# Recognition of a Listeria SMI1/KNR4 family protein by a helical minibinder

The target, an SMI1/KNR4 family protein from Listeria: MLAVLIQQLEKDLQEFYQLDINKNTDDRDIQYFKEWVLKLFGEKAPVKEYTNFIANVNGVNYNGLYLYGIKPTDYRLDIMYNNEAWHEIEIQRKYLFFGHDDLSWYVWNKESEEFQLIDKPGGEIIEVYKNLDDLMEEALSTALS

The starting binder, 63 residues long: MTEKQEIIAAILDAIHEAQTELIAVNKNPNADEEDKEEARKLANELEELQMEVYEEAKEEAAQ

The two are predicted to dock like this:
Amino acid sequence: MLAVLIQQLEKDLQEFYQLDINKNTDDRDIQYFKEWVLKLFGEKAPVKEYTNFIANVNGVNYNGLYLYGIKPTDYRLDIMYNNEAWHEIEIQRKYLFFGHDDLSWYVWNKESEEFQLIDKPGGEIIEVYKNLDDLMEEALSTALS
Amino acid sequence: MTEKQEIIAAILDAIHEAQTELIAVNKNPNADEEDKEEARKLANELEELQMEVYEEAKEEAAQ
């Protein structure tokens, strides 16, 4: 299911924008990200799930969806920069943000240890997911629909 | 989402986008020190506004 959505995203980017999905990562950048996450969120943060995901999509902006990446070519999609910006608001520091669109944030909540779709502007929980792939399926399904 | 909530969400996104740009300048090893100092100053000024807008957002979401 997620793989099909990523294939459709890849097709749309090429067809409408003549862009390829960024799949490039550097092992040093991944290690730096792992240390950053451990410091802020602890050992329970879904680092392996996320690094597996960005191997297929390392940052994308499509149809209003921003999915962050680890040191992506477009620095505006950098996960650490975006989280630092969201975390200026102290109560949002419980969230590891993976992306956003006009209506919602896509996060892992360290307090509940859950993947969550939360609504803007106040952070109301819309749905909880068991794993990152299910959250990303929701994000991509919305953007590709 | 109400029209007011949509407006607040859009303002939060605009401030967030600006903050992300300023953070990127500060982290860029190729940026000169004058650019980094300007980015830090602007980021500090935006932080207060960001907090005020988020308080409005929480007020609108709560009943």

The site centres on a helical stretch of the target bearing Tyr81, Asn82, Glu84, Ala85, Trp86 and Glu88. Around it lie Tyr75 and Arg76 in one loop, Lys120 and Pro121 in another, and a nonpolar patch formed by Ile89 and Ile91. The binder's helix 1 runs from Pro121 across the centre to Tyr75, while its helix 2 passes Glu88 and the isoleucines.

All structures and outcomes described here are computed predictions, not measurements. Mutations are always in the binder, and each design is built on and compared with the best design so far. Residues numbered above 63 always belong to the target.

## The Glu88 edge and the centre of the site

The first design carries E47R in helix 2, where Glu47 rests against the like-charged Glu88 of the target. With this mutation, the binder is predicted to bind more weakly than the starting design. It shifts position, and Arg47 instead touches the target's Tyr17 and hydrogen-bonds to the target's Asn61, while the binder's Glu21 loses its packing against Tyr75. The displacement may cost more than the new contacts return, and the mutation is dropped.

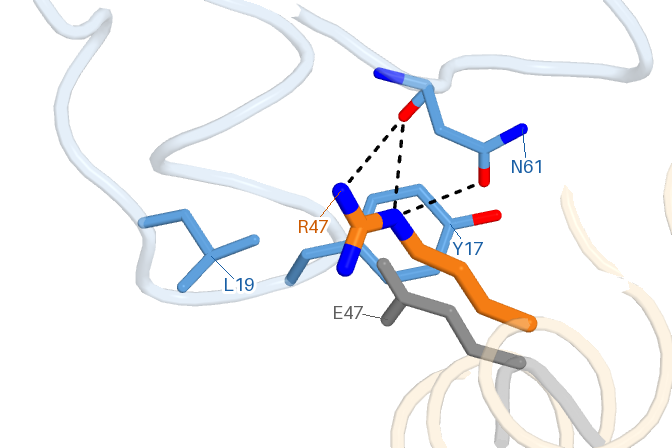
E47R near the target's Tyr17, Leu19 and Asn61, with the old binder overlaid on the new pose, the old side chain gray, the new one orange and target residues blue. In every panel, a dashed line is a polar contact in that particular model; the discussion ignores those that don't recur across predictions.

In D13M+H16F, the binder gives up Asp13, which forms a salt bridge with Lys120 close to Asp102, and His16, which lies against Ala85 and hydrogen-bonds to Asn82 and Trp86. If these mutations are introduced, binding is expected to weaken greatly. No reliable bound arrangement emerges. Losing both sets of polar interactions is a plausible cause, though their shares cannot be separated.

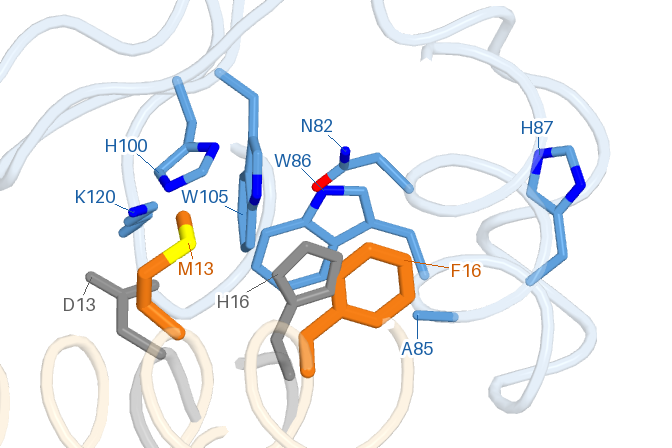
D13M+H16F overlaid on the earlier pose, with target residues including Asn82, Trp86 and Lys120.

M51E alters a helix 2 methionine that has no lasting contact with the target. The predicted result is an improvement, and M51E is carried forward. Glu51 only grazes Glu88, a residue of the same charge, so the contacts do not explain the gain.

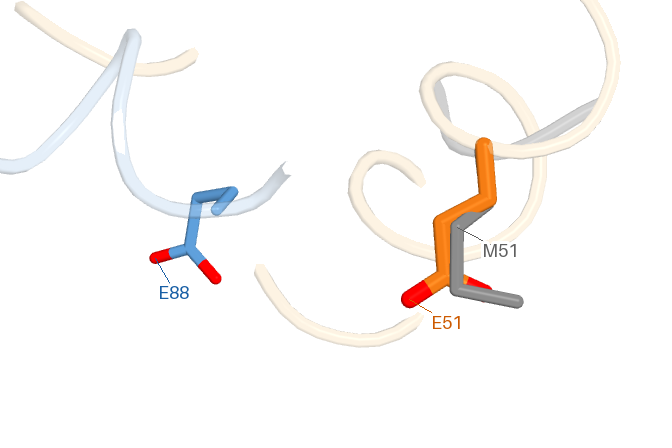
M51E beside the target's Glu88.

## The contact face of helix 1

H16Y+A24W enlarges two binder residues: His16, with its hydrogen bonds to Asn82 and Trp86, and Ala24, which sits against Tyr75 and Tyr81. The pair sharply lowers predicted affinity. The binder can no longer be placed with confidence, perhaps because one or both larger rings cannot fit where the helix approaches the target closely.

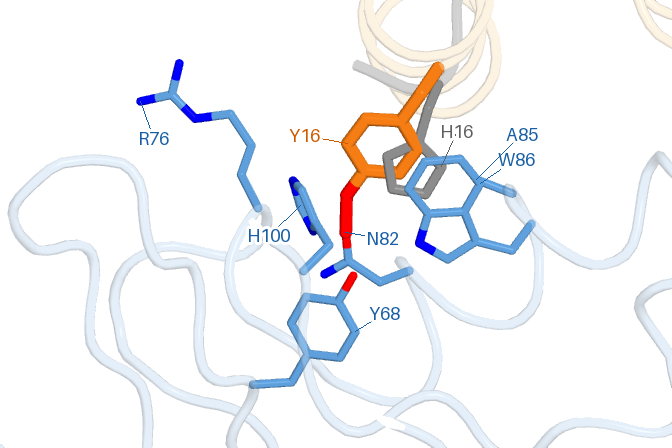
H16Y among target residues including Asn82, Ala85 and Trp86.

I8V+D13E shortens the binder's Ile8, which touches Pro121, and lengthens Asp13, the partner of Lys120. With both mutations in place, the modelled complex is far less stable, and its geometry is uncertain. Each change amounts to one methylene group and preserves chemical character, which suggests that exact reach matters at one position or both.

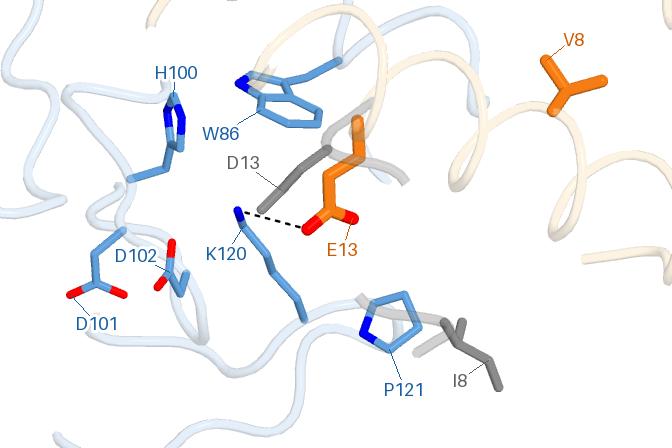
I8V+D13E with target residues including Asp102, Lys120 and Pro121.

H16F+K27R replaces the central histidine along with the binder's Lys27, which lies on Tyr81 and pairs with Glu84. Computed binding falls steeply relative to the best design so far, and no dependable pose is found. Arginine preserves the positive charge, whereas phenylalanine cannot make histidine's hydrogen bonds. That makes position 16 the likelier cause, although this design does not isolate it.

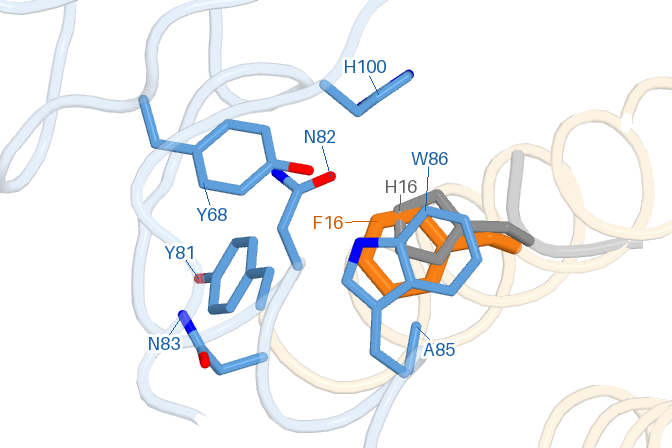
H16F overlaid on the earlier pose, near the target's Tyr81, Asn82, Ala85 and Trp86.

Q19M exchanges a binder glutamine that touches Ala85 for a nonpolar residue of similar length. Carrying it, the binder is predicted to bind about as well as the best design so far. Met19 keeps the Ala85 contact and also reaches Glu88. The amide appears dispensable, but methionine offers no clear advantage, so Gln19 stays.

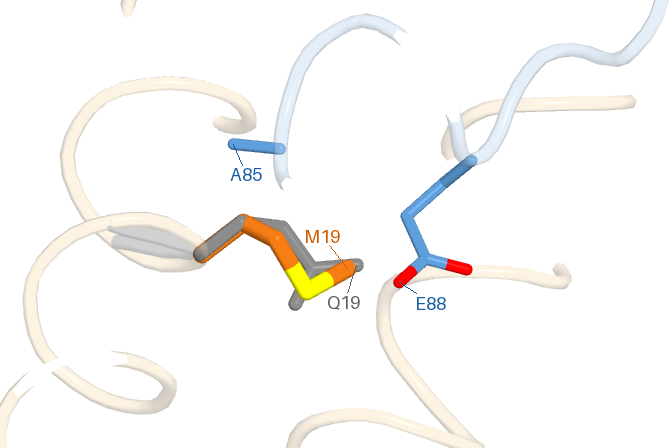
Q19M with the target's Ala85 and Glu88.

## Charges facing Glu88 and Arg76

E47R returns, now in a binder containing Glu51, and again removes the acid that lies against the target's Glu88. If it is introduced here, binding is expected to improve, and the mutation is kept. Arg47 forms a salt bridge with Glu88, and the binder's Gln19 also comes to touch that residue. Turning repulsion into attraction probably explains the gain. Since the same mutation displaces the binder that has Met51, its value appears to depend on the residue one helical turn away.

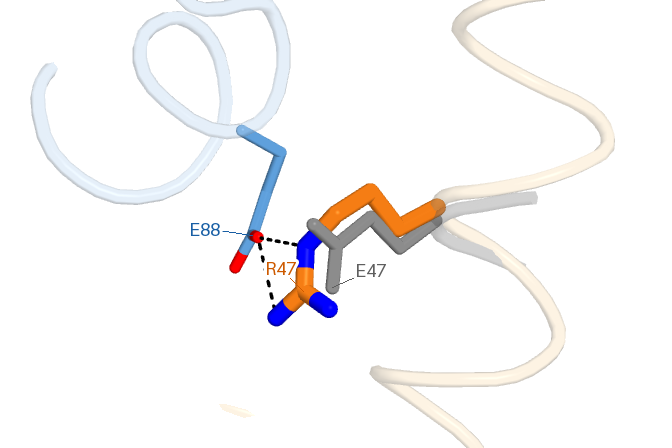
E47R beside the target's Glu88.

E21D+R47D shortens the binder's Glu21, which hydrogen-bonds to Tyr75 and pairs with Arg76, and replaces the arginine paired with Glu88. The prediction is a setback. Asp21 retains both partners, but Asp47 puts negative charge beside Glu88 again. The binder's Gln19 also leaves Glu88, and its Gln50 loses a hydrogen bond to the Ala85 backbone. Renewed repulsion is a likely cause, though a cost from E21D cannot be excluded.

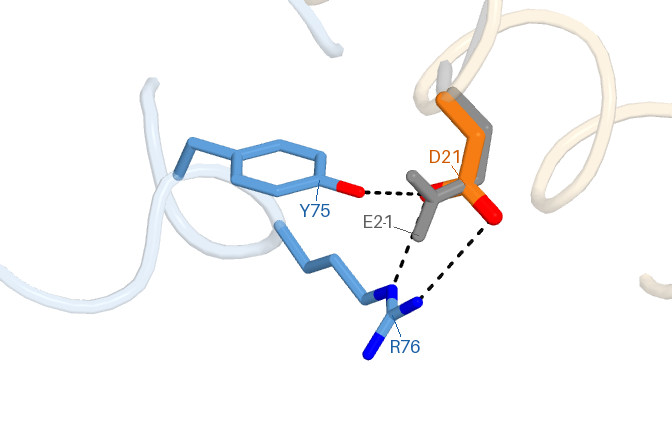
E21D with the target's Tyr75 and Arg76.

## Asn82, Trp86 and the flanking loops

L12I+T20V changes the binder's Leu12, which rests on Pro121, and Thr20, which only brushes Arg76, Tyr81, Asn82 and Ala85. Together they raise predicted affinity, and both are carried forward. Ile12 spans Trp86 and Pro121, and Val20 settles against Asn82. Elsewhere in the binder, Glu51 gains contact with Ile89, while Met1 leaves Lys120 and Gln19 leaves Glu88. Valine resembles threonine with a methyl in place of the hydroxyl, so it may better suit a spot where that hydroxyl has no target partner.

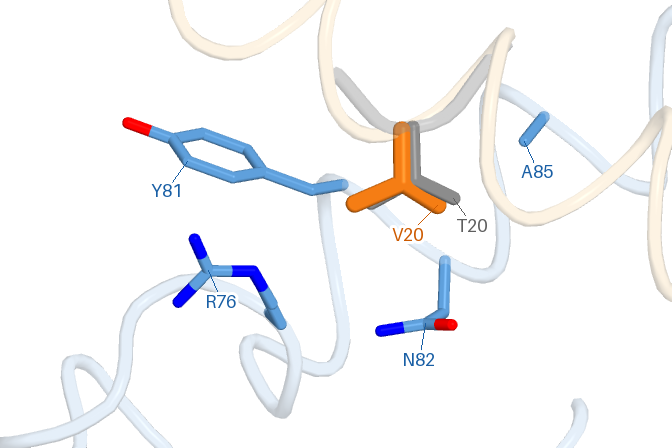
T20V among the target's Arg76, Tyr81, Asn82 and Ala85.

H16W+A57L adds bulk at the binder's His16, hydrogen-bonded to Asn82, and at Ala57, which touches Pro121. Should the binder acquire both, the complex is predicted to be much less stable. No trustworthy pose remains to inspect, but crowding at either position is a reasonable inference.

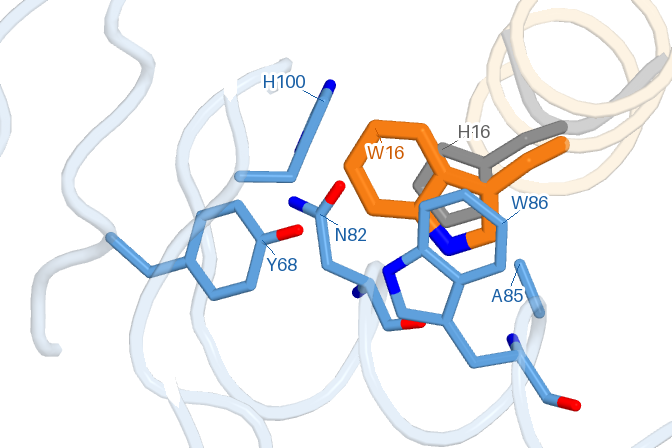
H16W overlaid on the earlier pose, with target residues including Asn82, Ala85 and Trp86.

I12L restores leucine where the binder's Ile12 touches Trp86 and Pro121. Modelled binding moves neither clearly up nor down, so Ile12 is retained. Leu12 contacts only Pro121, and the binder's Glu51 parts from Ile89. These lost contacts seem to matter little, which points to T20V as the main source of the earlier joint gain.

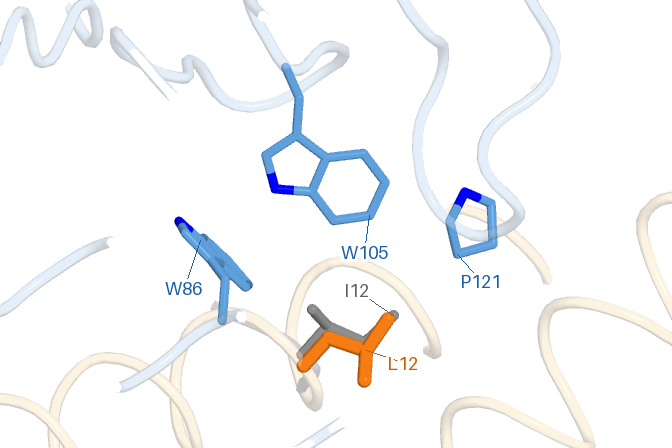
I12L with the target's Trp86, Trp105 and Pro121.

E21K+I23N reverses the charge of the binder's Glu21, partner to Tyr75 and Arg76, and replaces Ile23, which nestles among Tyr81, Glu84 and Ala85. Carrying both, the binder is predicted to be far weaker than the best design so far. Lys21 still touches Tyr75 but makes neither the hydrogen bond nor the salt bridge, and Asn23 trades its packing for a hydrogen bond to the Tyr81 backbone. Helix 2 also loses contacts with Ala85, Glu88 and Ile89. New contacts from the binder's Gln19 and Val20 apparently cannot repay these losses.

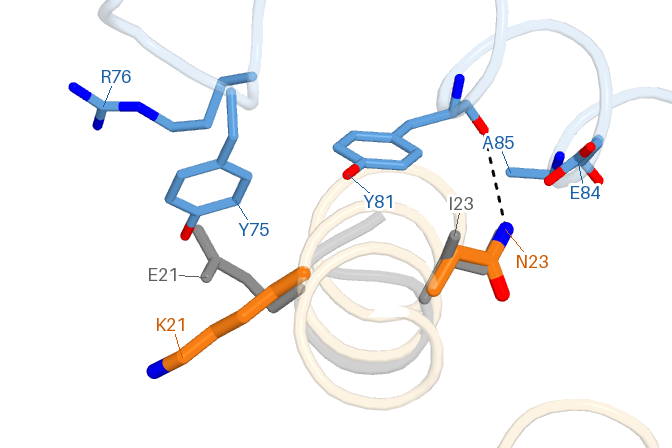
E21K+I23N with the target's Tyr75, Arg76, Tyr81, Glu84 and Ala85.

D13L+E17S removes two binder acids: Asp13, paired with Lys120 near Asp102, and Glu17, which scarcely reaches Tyr66. If both mutations are made, binding is expected to weaken. Leu13 lies against His100, Asp102 and Lys120, Ser17 has no persistent partner, and the binder's Gln5 leaves Pro121. The salt bridge may be worth more than the added packing, although E17S could contribute.

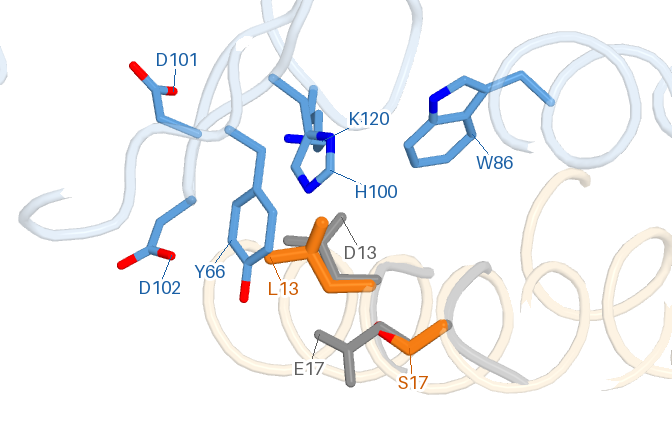
D13L+E17S with target residues including Tyr66, His100, Asp102 and Lys120.

## The end of helix 2 and the middle of helix 1

Y54H puts a smaller ring in place of the binder's Tyr54, which covers Ile89 and Ile91. The predicted change is neutral, and Tyr54 stays. His54 touches only Ile89, suggesting that the contact with Ile91 adds little.

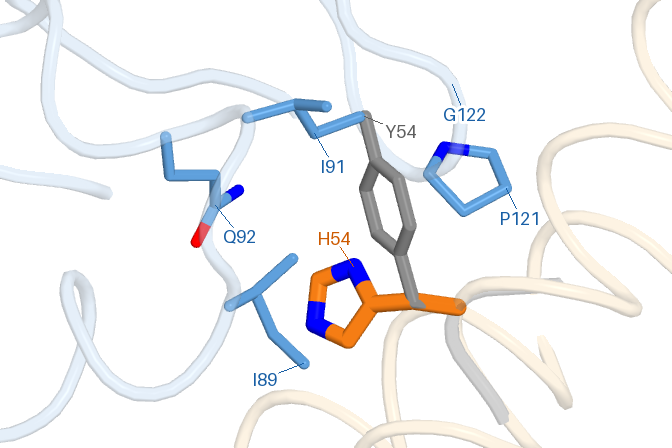
Y54H with target residues including Ile89, Ile91 and Gln92.

H16F now appears alone, replacing the histidine that hydrogen-bonds to Asn82 and lies against Ala85 and Trp86. It lowers predicted affinity. Phe16 touches the same residues and His100, but the hydrogen bond is gone. Other binder contacts rearrange: some are gained, while Ala9 leaves Lys120, Val20 leaves Asn82 and Ala24 leaves Tyr81. A compact polar ring probably seats helix 1 better, consistent with every design that places a larger aromatic residue here.

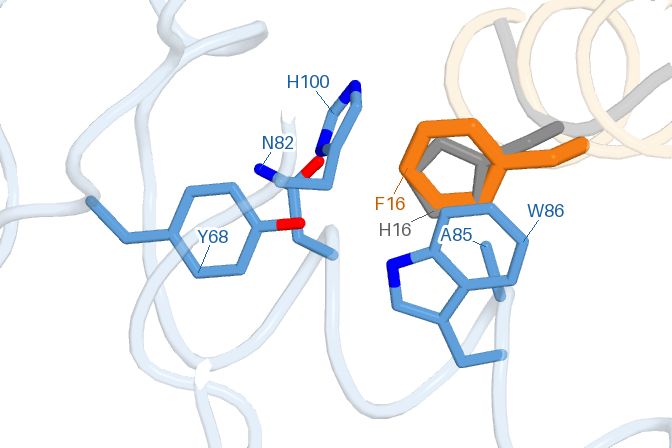
H16F among the target's Tyr68, Asn82, Ala85, Trp86 and His100.

D13H changes only the binder aspartate that pairs with Lys120 beside Asp102. Assuming the binder acquires it, the modelled complex is less stable. His13 touches Tyr66 and hydrogen-bonds to His100 but forms no salt bridge. Attraction to Lys120 seems to outweigh repulsion from Asp102. The design containing D13E also fares poorly, so charge alone may not suffice.

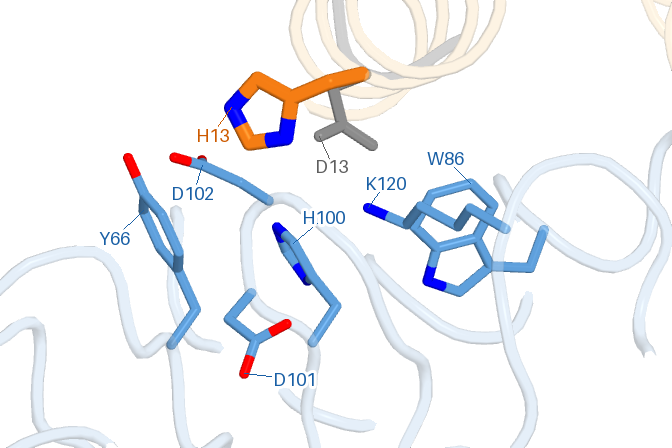
D13H with target residues including Tyr66, His100, Asp102 and Lys120.

E51L+A57M makes helix 2 more hydrophobic where Glu51 touches Ile89 and Ala57 touches Pro121. Computed binding moves downward from the best design so far. Met57 reaches Pro121 and Gly122, but Leu51 only skims Ile89. The binder's Gln50 loses its hold on Ala85 and Ile89, and Arg47 comes near the target's like-charged Arg93. Either mutation could be disturbing the seating of helix 2.

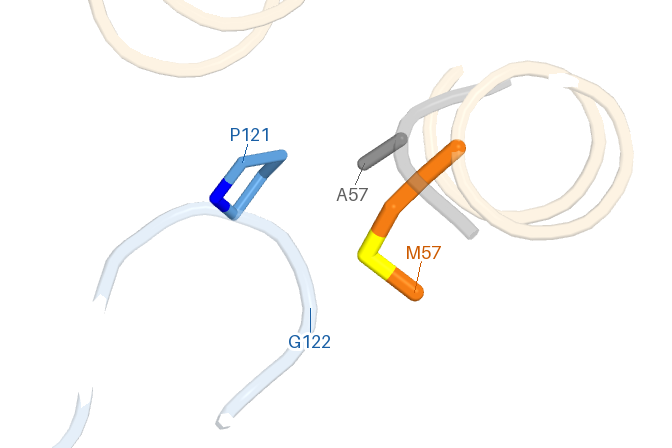
A57M beside the target's Pro121 and Gly122.

A9G+A57Q replaces two binder alanines, Ala9 against Lys120 and Ala57 against Pro121. Carrying this pair, the binder is predicted to bind far more weakly. Gly9 makes no stable contact, while Gln57 still touches Pro121. The binder's Tyr54 gains a hydrogen bond to Gln92, but its Gln5, Gln50 and Glu51 each lose an interaction. Glycine may loosen helix 1, and the longer glutamine may displace helix 2.

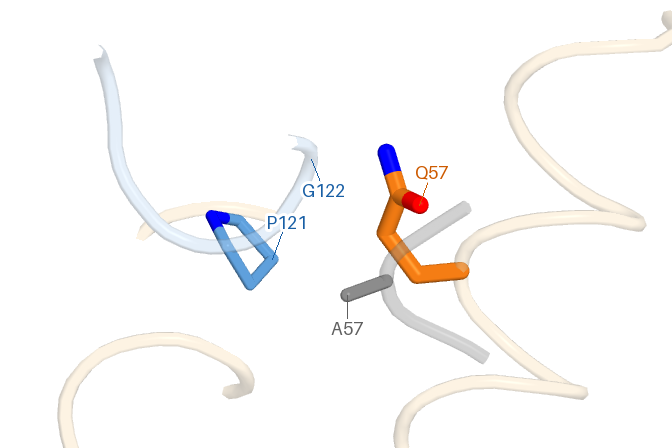
A57Q beside the target's Pro121 and Gly122.

## The interface as a whole

The best design overall carries L12I+T20V+E47R+M51E. It has a confidently modelled interface and is predicted to bind far better than the starting design.

Its sequence: MTEKQEIIAAIIDAIHEAQVELIAVNKNPNADEEDKEEARKLANELRELQEEVYEEAKEEAAQ

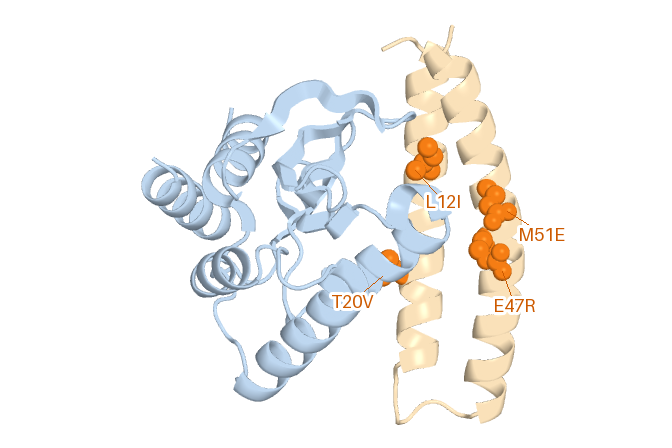
The whole final complex, with the target pale blue, the binder pale orange and side chains that differ from the start as orange spheres.

The predictions favor a binder whose helix 1 makes precise polar contacts. The clearest cases are His16, hydrogen-bonded to the target's Asn82 beside Trp86, and Asp13, paired with Lys120. A small nonpolar valine suits position 20, while either leucine or isoleucine serves at position 12. Evidence from paired mutations, which is less certain, supports an acid at 21 facing Arg76, a branched hydrophobic residue at 23, and alanine at 9, 24 and 57.

On helix 2, the predictions favor glutamate at 51 and, in its presence, arginine at 47 to pair with the target's Glu88. Binder positions 19 and 54 are more forgiving, accepting methionine and histidine respectively. The changes to avoid, by the same predictions, are larger rings at 16, an acid at 47 once Glu51 is present, a positive charge facing Arg76, added bulk at 24 or 57, glycine at 9, and extra packing obtained at the expense of the central hydrogen bond or salt bridge.